The starting design was a helical minibinder of 68 residues, set against an RNase H type-1 domain-containing protein from Cannabis sativa.

Target sequence: MVTILLLLGKASSGAANSSSVEDTPALYVDATLDHDHCITGLGCIFKVGPHRIIASEKNLKPGASSPIFVEAQALLHGISWCLSSQLKPSFIFTDCLNLVSKVNRNWQDNSALSSLVAQIRHSFSDFPGVSFQYLPRQLNTSAHFLAKEAIRLREDGHEDSY

Starting binder sequence: MSEEQKEKFIKLVVFIPKVAGNFEEAFEILKGNFPDLSDEQIKKILEELRKNPPHPLETAKEMAKEIQ

Predicted complex (target, then binder):
């Protein structure tokens, strides 16, 4: 069976408002832990539309905490990276469903994670109208690869594509 | 659904055809971001998107009204 989304391809019918959606700028973030070496890899990628990569960054950070904590670190880092790089996302995506739930539902307690989530919520004011949402892991593979590459190569890095 | 959640829903629904490669991925995106939607509500949304509506934004806005 052909997937319903392939059948929904971009069908222009004259004045239909399709092109702005196809060119939607989005930030994708992910993190990978290496407990053996007590390090974390962060991956950030900025796309305009599903296939056009504008910029990417990978970072190596000391420490290997919990999965949700390192995903939150990747998110805050990715937002900060967009600001410093003058990239303006319309979406911010993570494959960490638990993080999306905590950020979007006014969750708080006295943990270090709660403090980080508060910083993330505050940072959204730098991008009015930005939407923070979940994507499944298989749709976030580019950010995941960058996070793993930071670990594998023991290095930071960034790339701009035009 | 609040106005903020409605705007979030509309924006996501218009975007899903650009990123999801199959029904299962589209379903997972909607269920993850809108856990209060039933499986049947999500299936209806995706069946409507499958029809390739000529005005995706207006279709998404009408879907958002139906969830209220």
């Amino acid at each position: 069976m052909v997937t319903i989304l392939l059948l929904l391809g971009k069908a222009s019918s004259g004045a239909a408002n399709s092109s702005s959606v196809e060119d939607t700028p989005a930030l994708y973030v992910d993190a990978t832990l290496d407990h053996d070496h007590c390090i974390t890899g962060l991956g950030c990628i900025f796309k305009v539309g599903p296939h056009r990569i504008i910029a990417s960054e990978k970072n190596l950070k000391p420490g290997a905490s919990s999965p949700i904590f390192v995903e939150a670190q990747a998110l805050l880092h990715g937002i900060s990276w967009c600001l410093s790089s003058q990239l303006k996302p319309s979406f911010i995506f993570t494959d960490c469903l638990n993080l999306v739930s905590k950020v979007n539902r006014n969750w708080q307690d006295n943990s270090a994670l709660s403090s980080l989530v508060a910083q993330i919520r505050h940072s959204f004011s730098d991008f009015p109208g930005v939407s923070f949402q979940y994507l499944p892991r298989q749709l976030n593979t580019s950010a995941h690869f960058l996070a793993k590459e930071a670990i594998r190569l023991r290095e930071d890095g960034h790339e701009d594509s035009y | 659904m609040s106005e903020e959640q409605k705007e979030k829903f509309i924006k996501l629904v218009v975007f899903i055809p650009k990123v999801a490669g199959n029904f299962e991925e589209a379903f997972e995106i909607l269920k993850g971001n809108f856990p209060d939607l039933s499986d049947e509500q999500i299936k209806k949304i995706l069946e409507e998107l499958r029809k390739n509506p000529p005005h995706p934004l207006e279709t998404a806005k009408e879907m958002a009204k139906e969830i209220q």

The binder sat on its first two helices. From helix 1, Lys8, Lys11, Leu12 and Phe15 lay across the target strands carrying Phe91, Phe93, Ser131 and Gln133. From helix 2, Glu25, Glu28, Ile29 and Asn33 followed the target from Gln133 to Leu139. All structures and binding outcomes here were computed, not measured.

The first design was Glu28Ile/Asn33Gln. Glu28 had hydrogen-bonded to target Tyr134 and touched Pro136, while Asn33 lay against target Gln133 and Tyr134 and bonded to the latter's backbone. The pair made for a far worse predicted binder, with no reliable pose. Isoleucine cannot make the glutamate's bond, and the longer glutamine may have overshot the backbone.

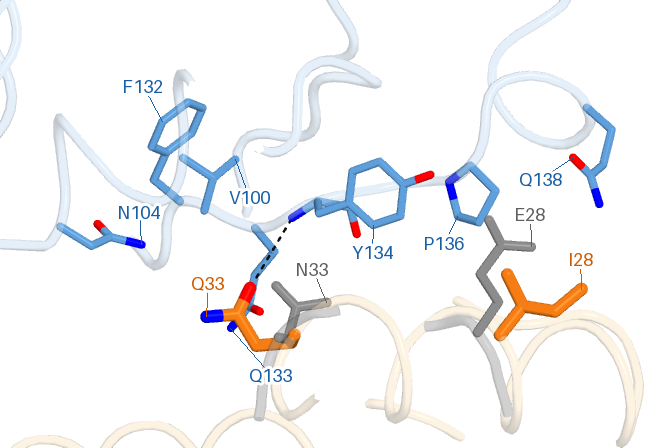
Glu28Ile/Asn33Gln near target Gln133, Tyr134 and Pro136, with old side chains gray, new ones orange and target residues blue. In every panel, a dashed line is a polar contact in that particular model; the text counts only contacts that most of the models share.

Next came Lys11Glu/Leu49Lys. Lys11 had hydrogen-bonded to target Ser90 and the Gly129 backbone and rested on Phe91 and Ser131; Leu49, in helix 3, had no regular target partner. Predicted affinity fell steeply, and the binder could not be placed with confidence. An acid would plausibly suit those backbone carbonyls poorly, though burying a charge at binder position 49 could also have hurt.

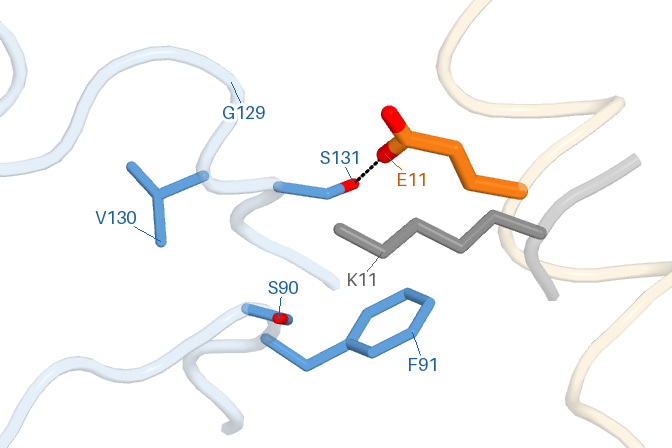
Lys11Glu beside target Ser90, Phe91 and Gly129.

Lys11Asp/Leu46Ser changed the same lysine, along with a helix 3 leucine that grazed target Ile4. Modelled binding was worse than for the working design, still the starting sequence. The binder shifted, Asp11 kept only target Phe91, and Ser46 made no lasting contact. Again, an acid seemed a poor substitute for the long, basic lysine.

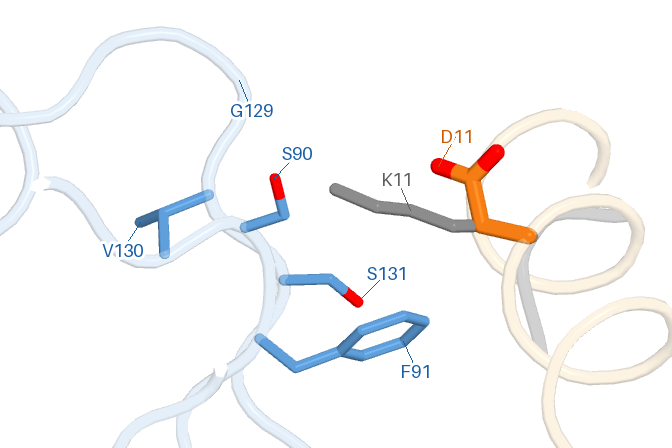
Lys11Asp beside target Ser90, Phe91 and Ser131.

In Val19Thr/Gly32Pro, the helix 1 valine had brushed target Leu139, and the helix 2 glycine target Leu97 and Tyr134. The design came out much weaker in the prediction. Thr19 still brushed Leu139 and Pro32 pressed on both of the glycine's neighbours, but the pose moved. Binder Lys18 gained a bond to target Thr24, while those from Lys8 and Glu28 disappeared. Proline may have distorted helix 2.

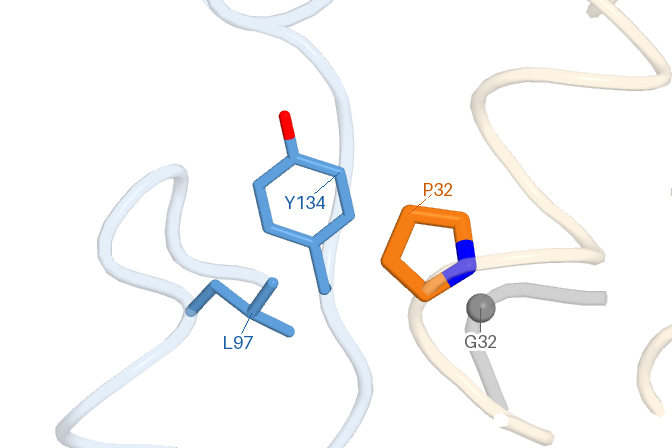
Gly32Pro next to target Leu97 and Tyr134.

Ile29Glu/Pro56Trp replaced an isoleucine nestled against target Leu135, Pro136 and Leu139, and a helix 4 proline just reaching target Asn17. Computationally, it bound far less favorably, and no dependable pose emerged. A carboxylate on that hydrophobic patch was the likelier cause, although the bulky tryptophan may have contributed.

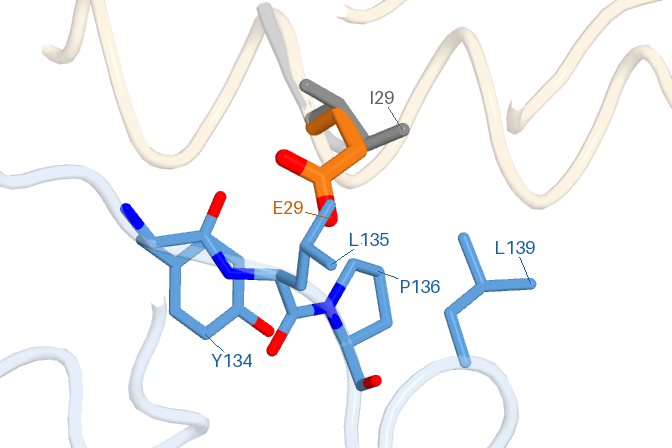
Ile29Glu, laid onto the earlier design's pose, with target Leu135, Pro136 and Leu139.

Leu49Ser/Arg50Lys altered helix 3, where Leu49 stood clear of the target and Arg50 skimmed target Leu7. The mutations left predicted affinity about where it was. Neither new residue held a contact, suggesting that this edge contributed little in that pose.

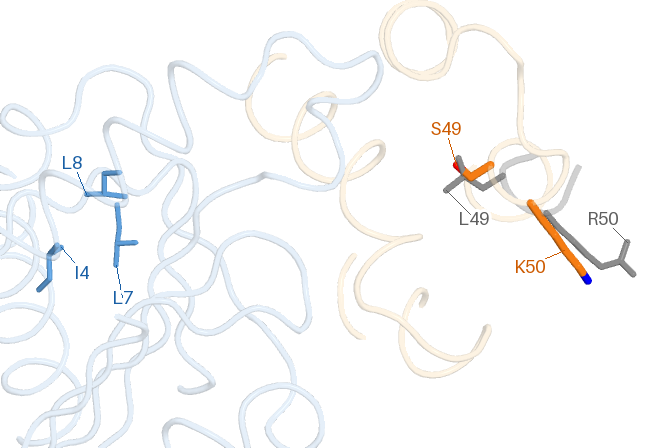
Leu49Ser/Arg50Lys near target Ile4, Leu7 and Leu8.

Asn22Thr/Ala26Phe changed a loop asparagine in slight contact with target Thr3 and a helix 2 alanine with no steady partner. The result was a worse predicted binder. Neither replacement engaged the target, and binder Lys11 lost a bond to target Ser90. The contacts offered no clear explanation.

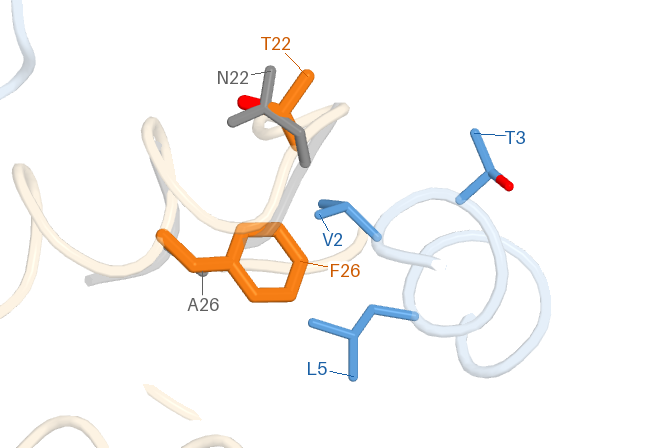
Asn22Thr/Ala26Phe near target Val2, Thr3 and Leu5.

Val14Gly/Val19Ile changed two helix 1 valines, the first resting on target Val21 and the second at the edge of Leu139. Predicted affinity held roughly steady. Gly14 lost its contact, while Ile19 reached target Tyr28. As the binder shifted, Lys8 lost its bond to target Gln133 and Leu12 moved from there to Phe91. Gains and losses may have cancelled.

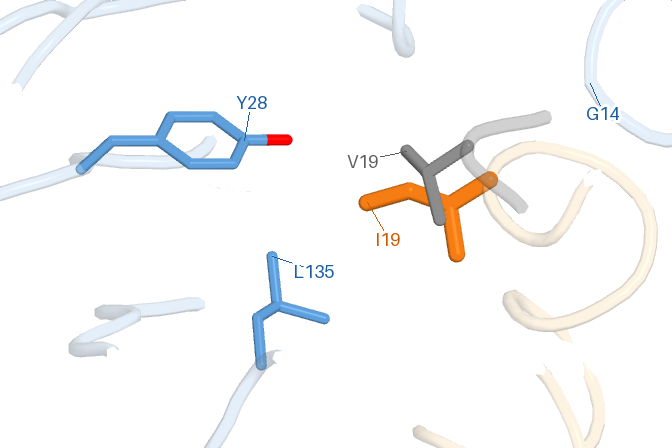
Val19Ile near target Tyr28 and Leu135.

Leu12Ala/His55Asn shortened a leucine that leaned on target Gln133 and replaced a loop histidine away from the interface. Modelled binding improved, and this became the working design. Ala12 only grazed Gln133, and Asn55 remained uninvolved. The smaller side chain may have let helix 1 settle differently, though the mutations were never separated. In the shifted pose, binder Lys11 gave up its bonds to target Ser90, so these were evidently dispensable.

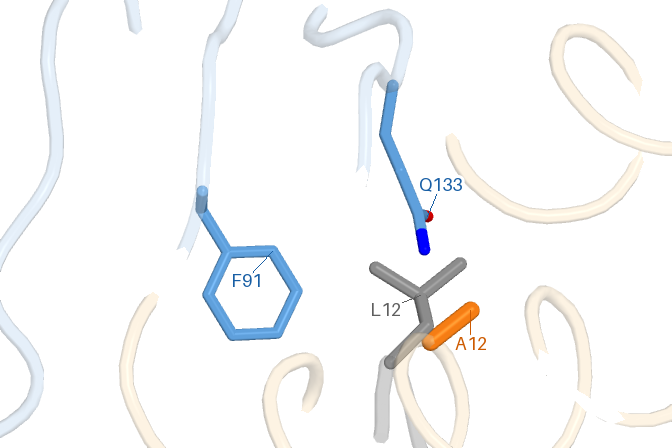
Leu12Ala beside target Phe91 and Gln133.

On that background came Glu24Phe/Arg50Tyr. Glu24, in helix 2, had no regular partner, while Arg50 now lay against target Leu7. The design bound much more poorly in the prediction. The binder moved, with Phe24 glancing off target Gln138 and Tyr50 on Met1. Trading two charges for aromatic rings may have favored a poorer placement.

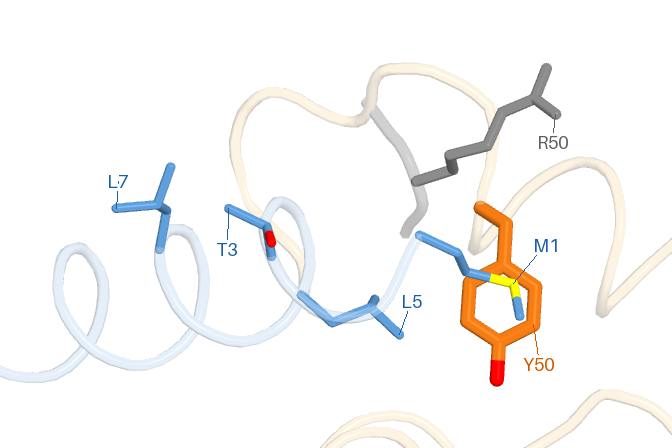
Arg50Tyr near target Met1, Leu5 and Leu7.

Asn33Gln/Arg50His changed the asparagine bonded to the target's Tyr134 backbone and the arginine on target Leu7. It severely compromised predicted affinity, leaving no trustworthy pose. Both designs with Gln33 had now fared this way, which suggested that asparagine's exact reach mattered, although each carried another mutation.

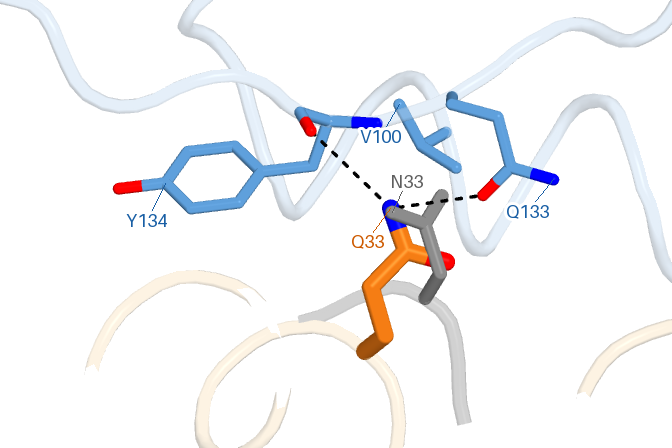
Asn33Gln beside target Gln133 and Tyr134.

Gly21Trp/Arg50Ser paired a loop glycine that held no target contact with the same arginine. It made for a weaker predicted binder. Trp21 only skimmed target Ile4, Leu5 and Leu139, and Ser50 still met Leu7. The loop may have accommodated tryptophan poorly, or binder position 50 may have preferred a long, basic side chain, as only lysine had been tolerated there.

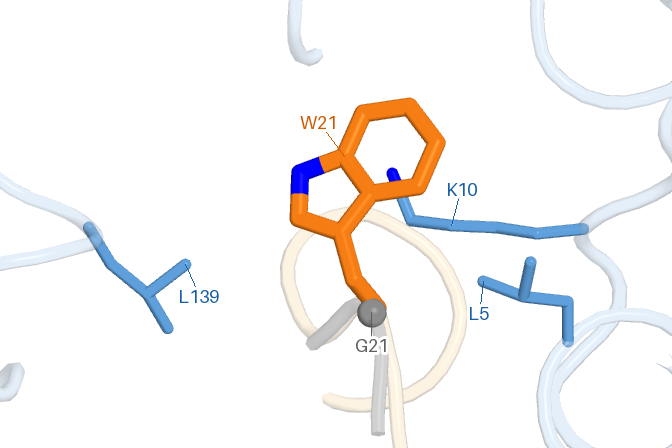
Gly21Trp near target Leu5, Lys10 and Leu139.

In Val19Arg/Ile29Leu, the valine had lightly touched target Pro50, Leu135 and Leu139, and the isoleucine sat on target Leu135, Pro136 and Leu139. Predicted affinity dropped sharply, and the binder found no convincing position. Arginine was probably too long and polar for that hydrophobic spot, though leucine's different branching could also have mattered.

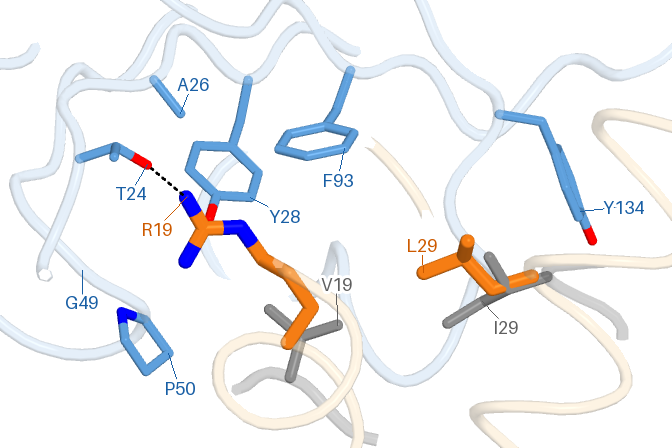
Val19Arg/Ile29Leu among target Tyr28, Pro50, Phe93 and Tyr134.

Glu25Gln/Phe34Tyr neutralized a glutamate lying on target Gln138 and Leu139, and added a hydroxyl to a loop phenylalanine without a steady partner. Modelled binding was better, and this became the working design. Gln25 kept Leu139, while Tyr34 lay against target Gln133 and hydrogen-bonded to it. The pose adjusted: binder Lys8 left Gln133 for target Ser131 and the Val130 backbone, Lys11 lost its bond to Gly129, and Phe15 gained Val21. The new tyrosine bond was a plausible cause, but losing the charge may also have helped.

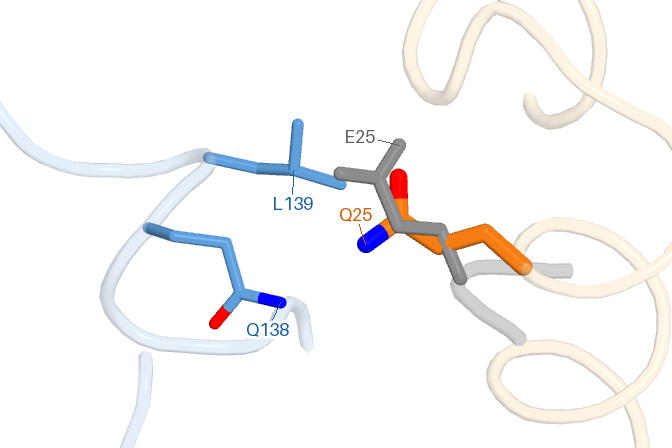
Glu25Gln beside target Gln138 and Leu139.

Phe15Tyr/Leu57Tyr followed. Phe15 occupied a pocket of target Val21, Thr24, Ala26, Gly49, Pro50, Phe91 and Phe93, while Leu57, in helix 4, brushed target Ser20. The design bound comparably in the prediction. Tyr15 kept most of the pocket and bonded to the Gly49 backbone, and Tyr57 had no stable contact. Binder Lys11 regained target Gly129, but Lys18 lost Pro50. The new bond may only have repaid the cost of burying a hydroxyl.

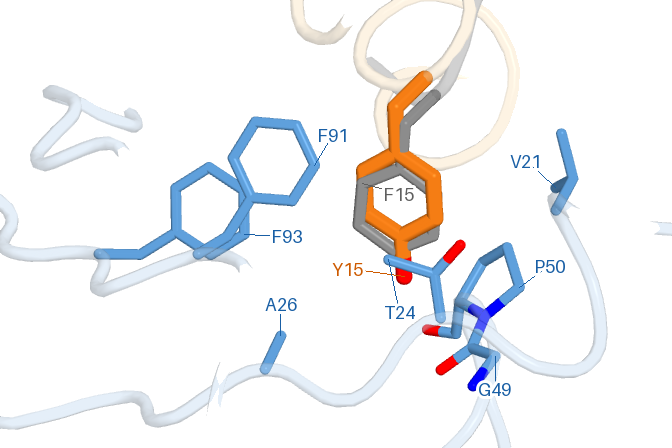
Phe15Tyr among target Val21, Gly49, Pro50, Phe91 and Phe93.

Gly21Glu/Leu57Tyr changed the unengaged loop glycine and, again, the leucine near target Ser20. The pair had little effect on predicted affinity. Glu21 reached target Leu139 and Tyr57 met Ser19, while binder Lys11 recovered target Gly129 and Phe15 lost Ala26. The added rim contacts apparently counted for little.

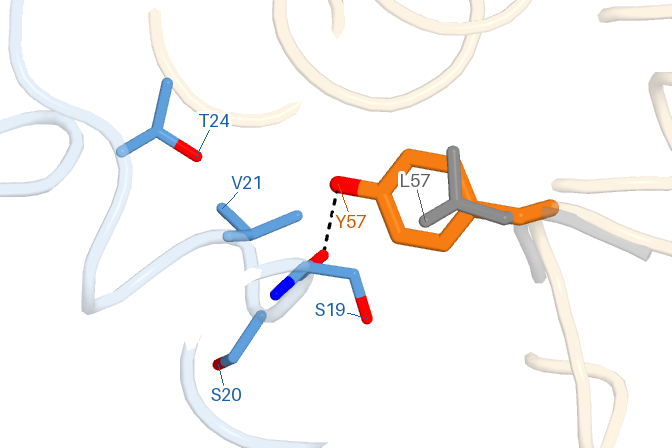
Leu57Tyr near target Ser19, Ser20 and Val21.

In Lys18Asp/Gly32Trp, the helix 1 lysine had lain on target Val21 and Pro50, with a backbone hydrogen bond to His51, and the glycine had grazed target Leu97. The predicted binder was essentially as good as before. Asp18 kept all three contacts, suggesting that they did not depend on charge. Trp32 settled on target Tyr134, while binder Gln25 lost Leu139.

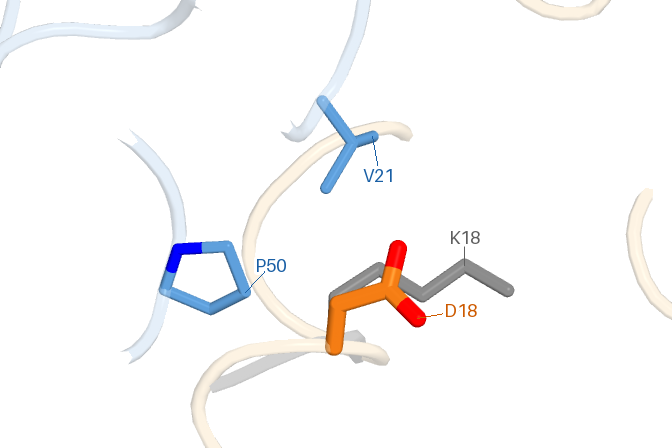
Lys18Asp beside target Val21 and Pro50.

The best design overall therefore carried Leu12Ala/Glu25Gln/Phe34Tyr/His55Asn. It was predicted to bind far better than the start, with a confidently modelled interface.

Final binder sequence: MSEEQKEKFIKAVVFIPKVAGNFEQAFEILKGNYPDLSDEQIKKILEELRKNPPNPLETAKEMAKEIQ

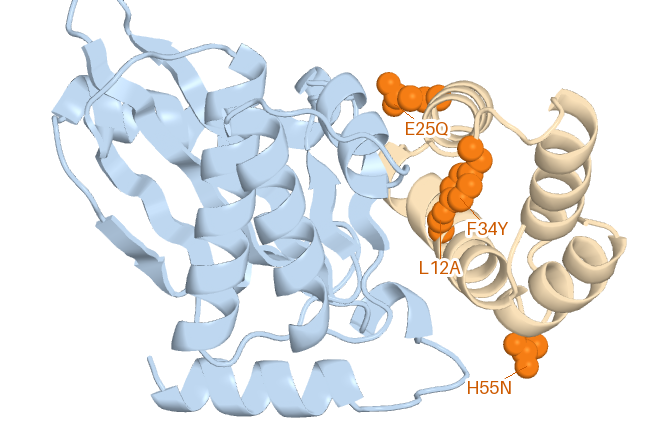
The final complex, with the target pale blue, the binder pale orange and side chains that differ from the start as orange spheres.

Since mutations always came in pairs, the preferences at single positions remained inferences. On binder helix 1, the predictions favored an aromatic ring at 15, either Phe or Tyr, in the pocket by target Phe91 and Phe93. Around it they favored a small residue at 12, lysines at 8 and 11, and aliphatic side chains at 16 and 19, which met target Phe93, Pro50 and Leu135. Further along the binder, they favored Gln25 on target Leu139, Ile29 on Leu135 and Pro136, Asn33 at the Tyr134 backbone, and Tyr34 bonded to Gln133. Binder Asp36 completed the interface with a salt bridge to target Arg105.

The predictions argued against acids at binder position 11, charges at 19 or 29, proline at 32 and glutamine at 33. Designs that replaced Arg50 with an uncharged residue also fared poorly, and extra bulk around the rim brought no predicted gain.